Scientist: The target is a GNAT family acetyltransferase from Gammaproteobacteria: MSQIPSVTIKPINWKETLPLRHKVLWPDKPVGFCLVDGDESAWHLGAYLDETMVGVASVFALGEQARLRKFAVDPEHQNKGIGSQMLTFIINALRQQGTVSTFWCDARESASAVYQRVGMKKYGERFFKGDIPYFKMSMSIK

The starting binder is a nanobody: QVQLVESGGGLVQAGGSLRLSCAASGSDLRLFLMGWYRQAPGKQRELVAAIYLFGTIKYADSVKGRFTLSRDNAKNTVYLQMNSLKPEDTAVYYCNVYYYEDYWGQGTQVTVSS

A model of the two together, with the target as the first chain:
């Protein structure tokens, strides 16, 4: 078994999300393309190895639902459990707060496994963003 | 690990004011789940005021309009301004932060005399 590195997960401001959003999600677009409506009032997280940010995630409140957006792990650190550690941190914090009943996201079909490992399930039908297949994924927060 | 430093408790006459402070240290964190709980003798610890994940502040009904929670993010510090104090507010006040797990301060006594 490979050893899973332990990351430190910290709240960050929305501007600090932009380098990894750009590098991982839209490297060929201007940085401004990486902005998300509502960023200023959302909860943003960075995952760190030795002061280097290697992952980013953003969580948006919509009533009693929390939506994960722009979840990205640096390609050089993928498949090392960092995504699962970030999702687990988010889920535990949402449970602690106790005001959210549902945690959900639009997940690329090819990336479903990381969400399934933390207990999220596909729902609804497959859909496409451009040519890329997606499912909605959710879990109850109780 | 997170360490909490509380200050500002004491003895005050009814109608008076106190300001509690709680600084979280141990790392450079911008924490959202920070707040104050209180426990009177023989009673369960209860929420007084807290800042939630998305920046919303929740107050117990018994303190709304009298207590104000504020935060200095640069210092990882929350403040509880307690105005129009009543003898019923007498309790040990505990600072709480959630970061992977709950951290609690040692508590500061607030005593409101009639």
């Amino acid at each position: 078994m490979s050893q899973i590195p332990s990351v430190t997960i910290k709240p960050i401001n929305w501007k600090e999300t932009l380098p990894l959003r750009h590098k991982v999600l839209w490297p060929d677009k201007p940085v401004g393309f990486c902005l998300v409506d509502g960023d200023e009032s959302a909860w943003h997280l960075g995952a760190y190895l030795d002061e280097t940010m290697v992952g980013v995630a953003s969580v948006f409140a919509l009533g009693e639902q929390a939506r994960l957006r722009k979840f990205a792990v640096d390609p050089e650190h993928q498949n090392k459990g960092i995504g699962s550690q970030m999702l687990t941190f988010i889920i535990n914090a949402l449970r602690q707060q106790g005001t959210v009943s549902t945690f959900w996201c639009d997940a690329r079909e090819s990336a479903s496994a990381v969400y399934q490992r933390v207990g999220m399930k596909k729902y609804g039908e497959r859909f496409f963003k451009g040519d890329i297949p997606y499912f909605k994924m959710s879990m109850s927060i109780k | 690990q997170v360490q909490l430093v509380e200050s500002g408790g004491g003895l005050v006459q009814a109608g008076g004011s106190l300001r509690l402070s709680c600084a979280a240290s141990g790392s450079d964190l911008r924490l959202f789940l920070m707040g104050w709980y209180r426990q009177a003798p023989g009673k369960q610890r209860e929420l007084v005021a807290a800042i939630y994940l998305f920046g919303t502040i929740k107050y117990a009904d018994s303190v709304k309009g009298r207590f104000t929670l504020s935060r200095d993010n640069a210092k990882n510090t929350v403040y509880l301004q307690m105005n129009s104090l009543k003898p019923e507010d007498t309790a040990v006040y505990y600072c709480n932060v959630y970061y992977y797990e709950d951290y609690w301060g040692q508590g500061t006594q607030v005593t409101v005399s009639s």

Numbering each chain sequentially, without an antibody scheme, where do they meet?

Colleague: Every structure and outcome here is computed rather than measured. The binder's CDR2 covers a hydrophobic patch around target W43, V59, F60, A61 and L94. CDR3 reaches target strand residue I9 and the helix carrying F89, A93 and Q96, while CDR1 touches target W43, Q96 and Q97.

Scientist: The first trial makes the binder swaps L29I and Y99K. L29 has no steady contact; Y99 meets target F89 and hydrogen-bonds to the I9 backbone. Might this variant bind more poorly?

Colleague: Yes, far poorer binding is expected, with no reliable pose. Lysine probably cannot replace tyrosine's ring and hydroxyl, though L29I may contribute. The start remains the working design.

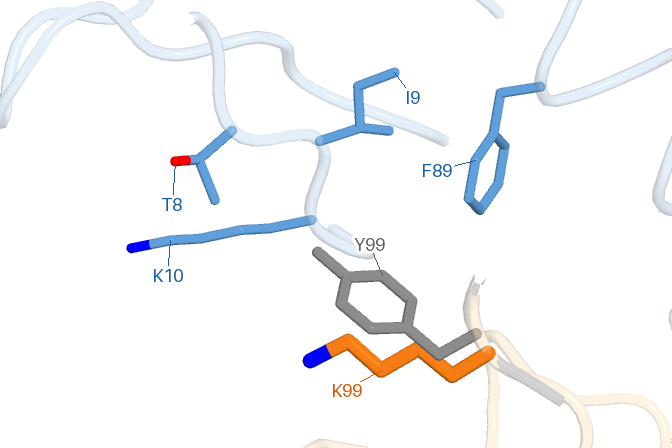
Y99K near target I9 and F89, with the old side chain gray, the new orange and target residues blue. Each close-up shows one of several predicted models, with close polar atoms joined by dashes; the text counts only contacts that most of the models share.

Scientist: Next come L29F, at that idle position, and F32P, whose old ring rests on target W43. Do they leave affinity intact?

Colleague: Predicted affinity actually increases, and this becomes the working design. Binder F29 lies against target K10 and P11, and P32 meets P11. The larger ring may extend the interface while proline stiffens CDR1.

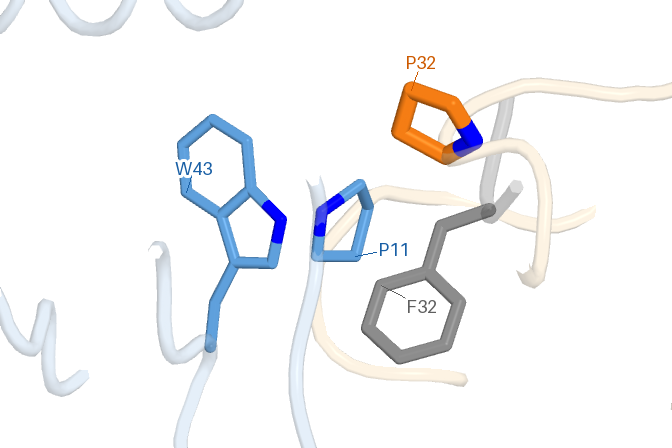
F32P near target P11 and W43.

Scientist: F29Y alters the ring on target K10 and P11, and Y98L replaces the one on target A93 and Q96. Does the pair favour or disfavour binding?

Colleague: It strongly disfavours predicted binding, and no dependable pose emerges. Leucine may cover the helix less well, or the added hydroxyl may fit badly.

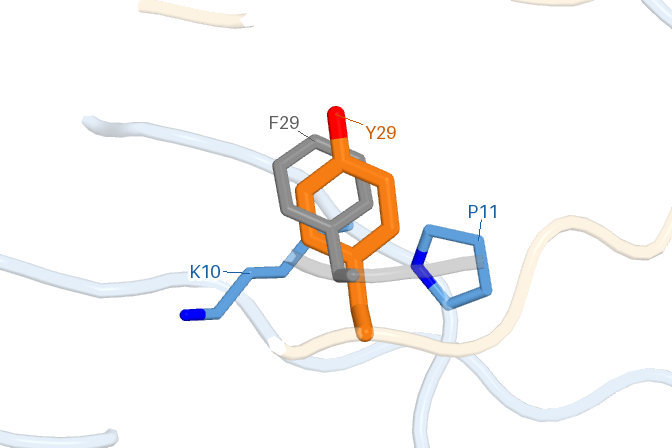
F29Y beside target K10 and P11.

Scientist: Binder Y52 touches target Q97 and T99, and F54 sits in the hydrophobic patch. Might Y52L with F54Y bind more poorly?

Colleague: No, predicted binding is similar, and the working design stays. L52 keeps target Q97, while Y54 trades target L94 for A42. The patch seems to accommodate a similar ring, although opposing effects could cancel.

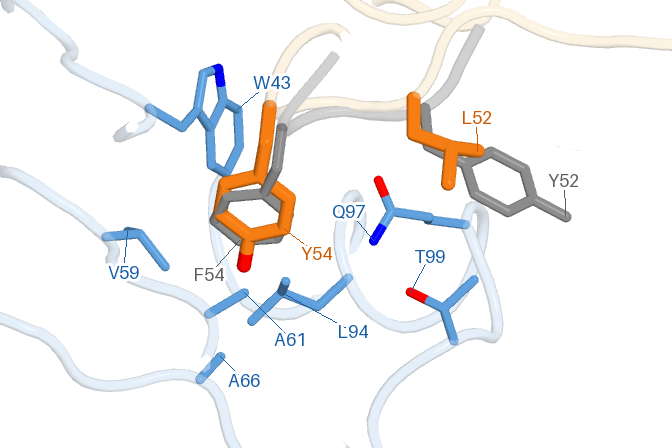
F54Y and Y52L with target W43, V59, L94, Q97 and T99.

Scientist: Binder R30 grazes target P11, and Y98 lies on target A93 and Q96. Is affinity intact after R30I and Y98P?

Colleague: No, predicted affinity drops sharply. I30 brushes target N13, P98 has no stable contact, and the binder shifts. Its Y99 and Y100 gain packing, but contacts with target K10, P11 and T99 go. Proline may distort CDR3 besides removing a ring.

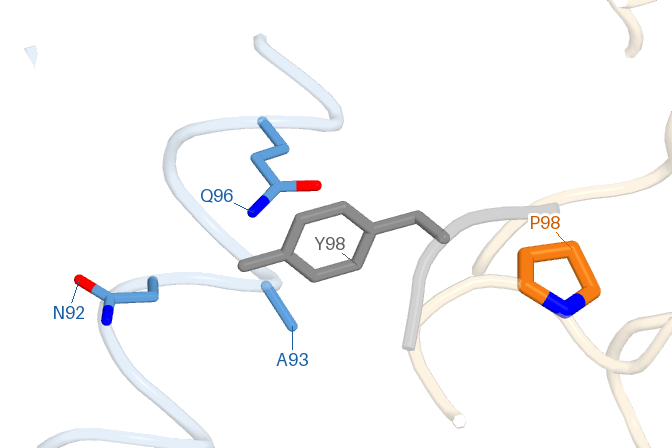
Y98P near target N92, A93 and Q96.

Scientist: R30Y replaces the arginine skimming target P11, and Y52N the ring on target Q97 and T99. Do they favour binding?

Colleague: They heavily disfavour it in the predictions. Yet Y30 rests on target P11, and N52 keeps Q97 and hydrogen-bonds to T99, so the contacts don't explain the loss.

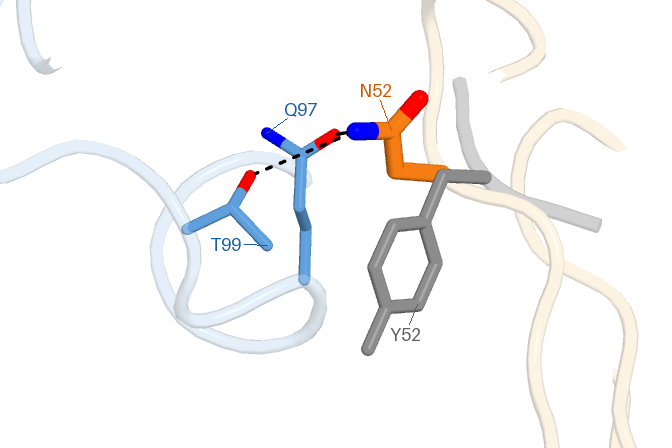
Y52N beside target Q97 and T99.

Scientist: F54W changes the ring in the hydrophobic patch, and Y98N the one on target A93 and Q96. Should we expect poorer binding?

Colleague: Yes, much poorer binding is expected, and the binder cannot be placed confidently. Tryptophan may crowd the patch, or small, polar asparagine may leave the helix uncovered.

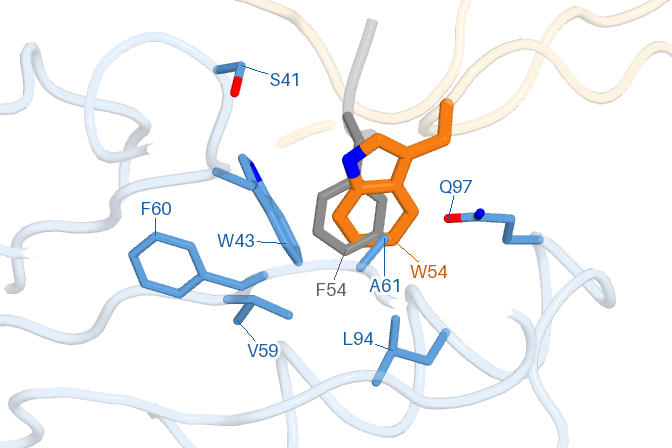
F54W among target W43, V59, F60, A61 and L94.

Scientist: Now R30T, at the faint contact with target P11, accompanies Y52N, at target Q97 and T99. Does affinity hold?

Colleague: No, computed affinity falls steeply, with no trustworthy pose. Both trials containing N52 fare badly, hinting that this position prefers a less polar side chain, though neither isolates it.

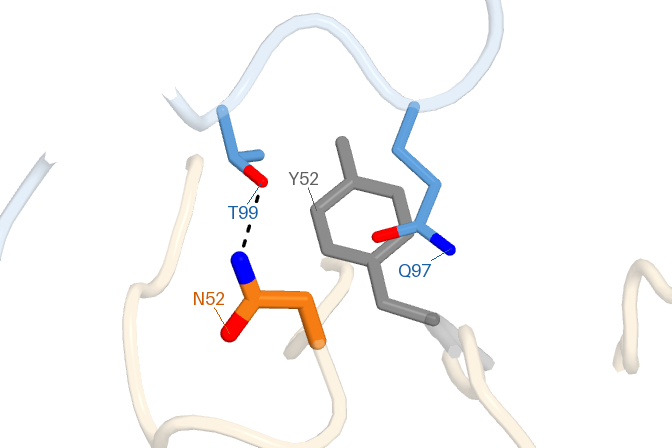
Y52N near target Q97 and T99.

Scientist: Binder F29 covers target K10 and P11, and Y52 covers target Q97 and T99. How do F29V and Y52A affect binding?

Colleague: They strongly disfavour modelled binding. V29 keeps only target K10, and A52 only Q97. These shorter side chains probably bury too little surface.

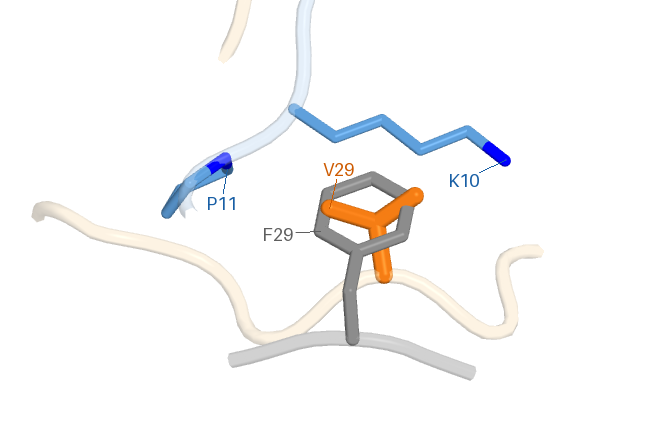
F29V beside target K10 and P11.

Scientist: Binder D28 and R30 just brush target K10 and P11, respectively. Might D28W with R30F bind more poorly?

Colleague: Yes, far poorer binding is predicted. W28 finds no steady partner, F30 only grazes target P11, and binder P32 loses its contact there. The added bulk may disturb the loop without gaining useful packing.

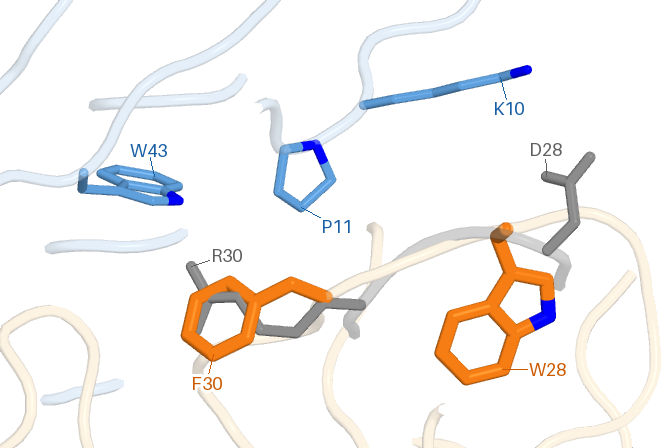
R30F and D28W near target K10, P11 and W43.

Scientist: P32K replaces the proline on target P11, and F54L the ring in the hydrophobic patch. Is affinity preserved?

Colleague: No, predicted affinity drops greatly, and the pose is uncertain. Lysine may loosen CDR1, and leucine may fill the patch less fully than a flat ring.

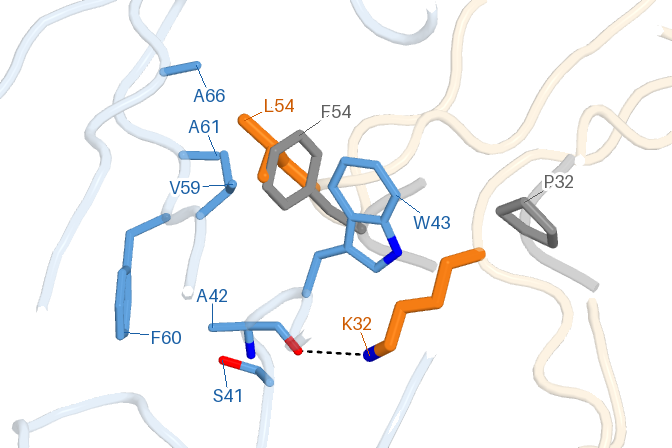
F54L and P32K with target W43, V59, F60 and A61.

Scientist: F54Y returns to that patch alongside Y99M, which replaces a tyrosine touching target I9 and F89. Is binding favoured or disfavoured?

Colleague: Strongly disfavoured, by prediction, with no convincing pose. Since F54Y is tolerated alongside Y52L, suspicion falls on methionine, which lacks the hydroxyl to bond with the target backbone.

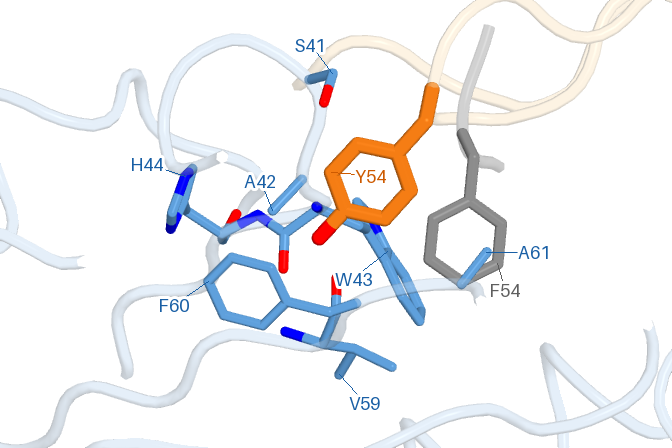
F54Y, overlaid on the earlier design's pose, near target W43, V59, F60 and A61.

Scientist: Binder L33 touches target Q96, while L53 contacts target W43, A93, L94 and Q97, with a backbone hydrogen bond to Q97. Might L33I with L53I weaken binding?

Colleague: No, it is predicted to bind better and becomes the working design. I53 keeps those contacts, I33 adds target Q97, and binder P32 gains target W43. Branching nearer the backbone may seat the loops more snugly, though neither swap earns credit alone.

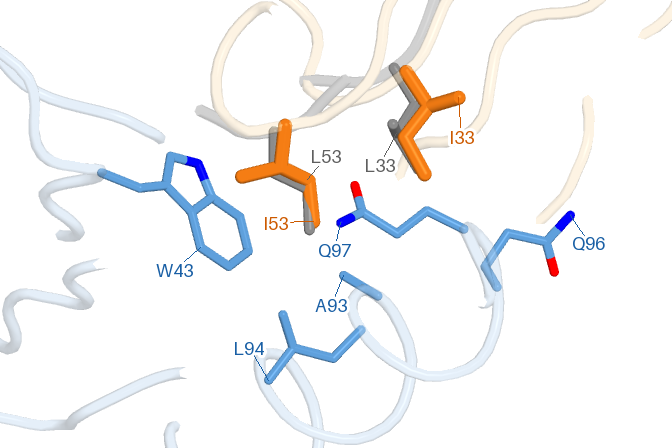
L53I and L33I with target W43, A93, L94, Q96 and Q97.

Scientist: Binder R30 now skims target P11 and W43, and F54 still fills the patch. Do R30H and F54Y leave affinity intact?

Colleague: No, modelled affinity drops sharply. H30 grazes target P11, and Y54 hydrogen-bonds to the target's V59 backbone and gains A42 but loses F60 and L94. Binder P32 loses target W43, and I33 loses Q96 and Q97. The new bond may not repay the lost packing, but Y54's earlier tolerance suggests that H30 or the changed surroundings matter.

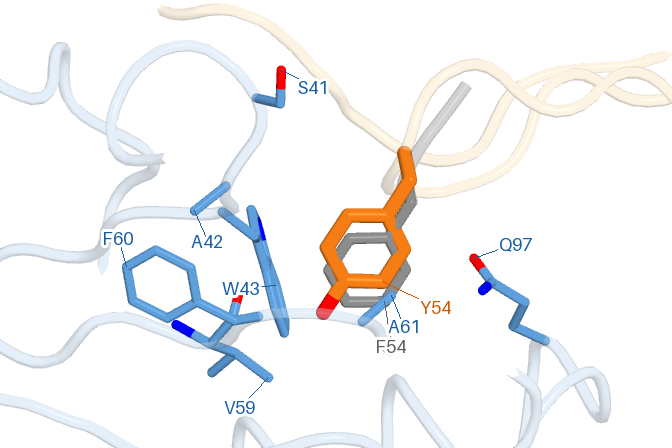
F54Y among target A42, W43, V59, F60 and A61.

Scientist: Y52L replaces the ring on target Q97 and T99, and D102N an aspartate hydrogen-bonded to target Q96. Does this favour or disfavour binding?

Colleague: It favours predicted binding, and both swaps join the working design. L52 touches target Q97, and N102 keeps the bond to Q96. No added contact explains the gain; a neutral amide may cost less to bury, but its effect isn't isolated.

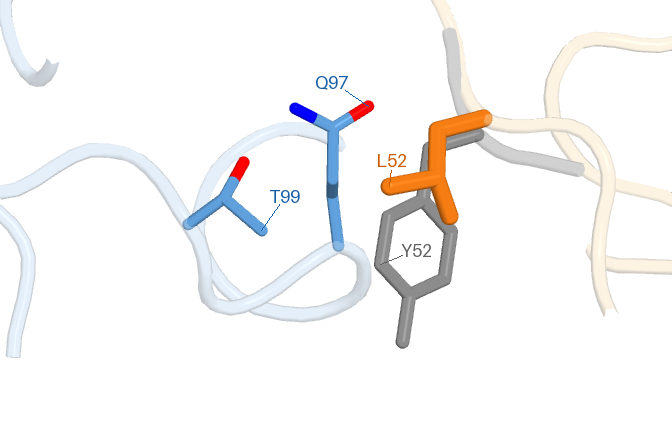
Y52L beside target Q97 and T99.

Scientist: Binder L52 rests on target Q97, and I53 sits between target W43 and the helix. Might L52Q with I53F bind more poorly?

Colleague: Yes, much poorer binding is expected. Both positions keep their contacts, but binder I33 loses target Q96 and Q97. The larger ring may displace that neighbour, and glutamine may be too polar.

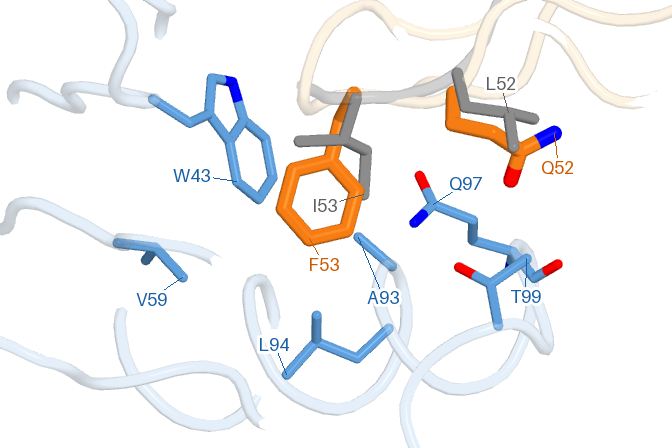
I53F and L52Q with target W43, A93, L94 and Q97.

Scientist: Which design is best overall?

Colleague: The one carrying L29F, F32P, L33I, Y52L, L53I and D102N. It has a confidently modelled interface and is predicted to bind far better than the start: QVQLVESGGGLVQAGGSLRLSCAASGSDFRLPIMGWYRQAPGKQRELVAAILIFGTIKYADSVKGRFTLSRDNAKNTVYLQMNSLKPEDTAVYYCNVYYYENYWGQGTQVTVSS

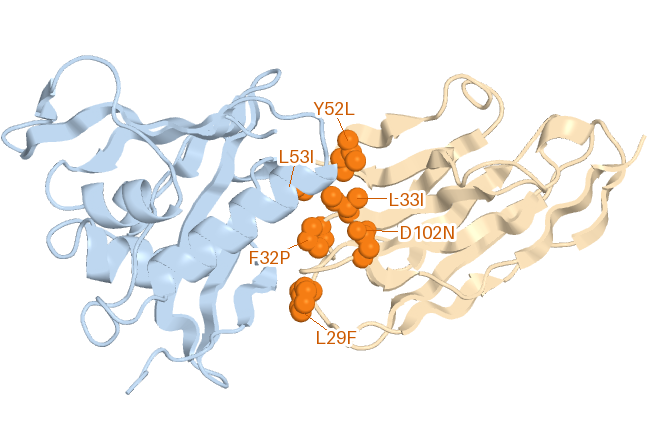
The final complex, with the target pale blue, the binder pale orange and changed side chains as orange spheres.

Scientist: What does this target want from a binder?

Colleague: The predictions favour a hydrophobic centre, with binder I53 and F54 against target W43 and L94. Around it they favour phenylalanine at binder position 29 for target K10 and P11, proline at 32, and branched aliphatic side chains at 33 and 52 for target Q97. In CDR3, they favour Y98 on the helix, Y99 and Y100 bonding to the target's I9 backbone, and N102 bonding to target Q96.

They disfavour variants that lose the tyrosine at binder position 98 or 99, put alanine or an amide at 52, enlarge 53, markedly resize 54, or replace R30. Because every trial pairs its swaps, each single-position preference remains an inference.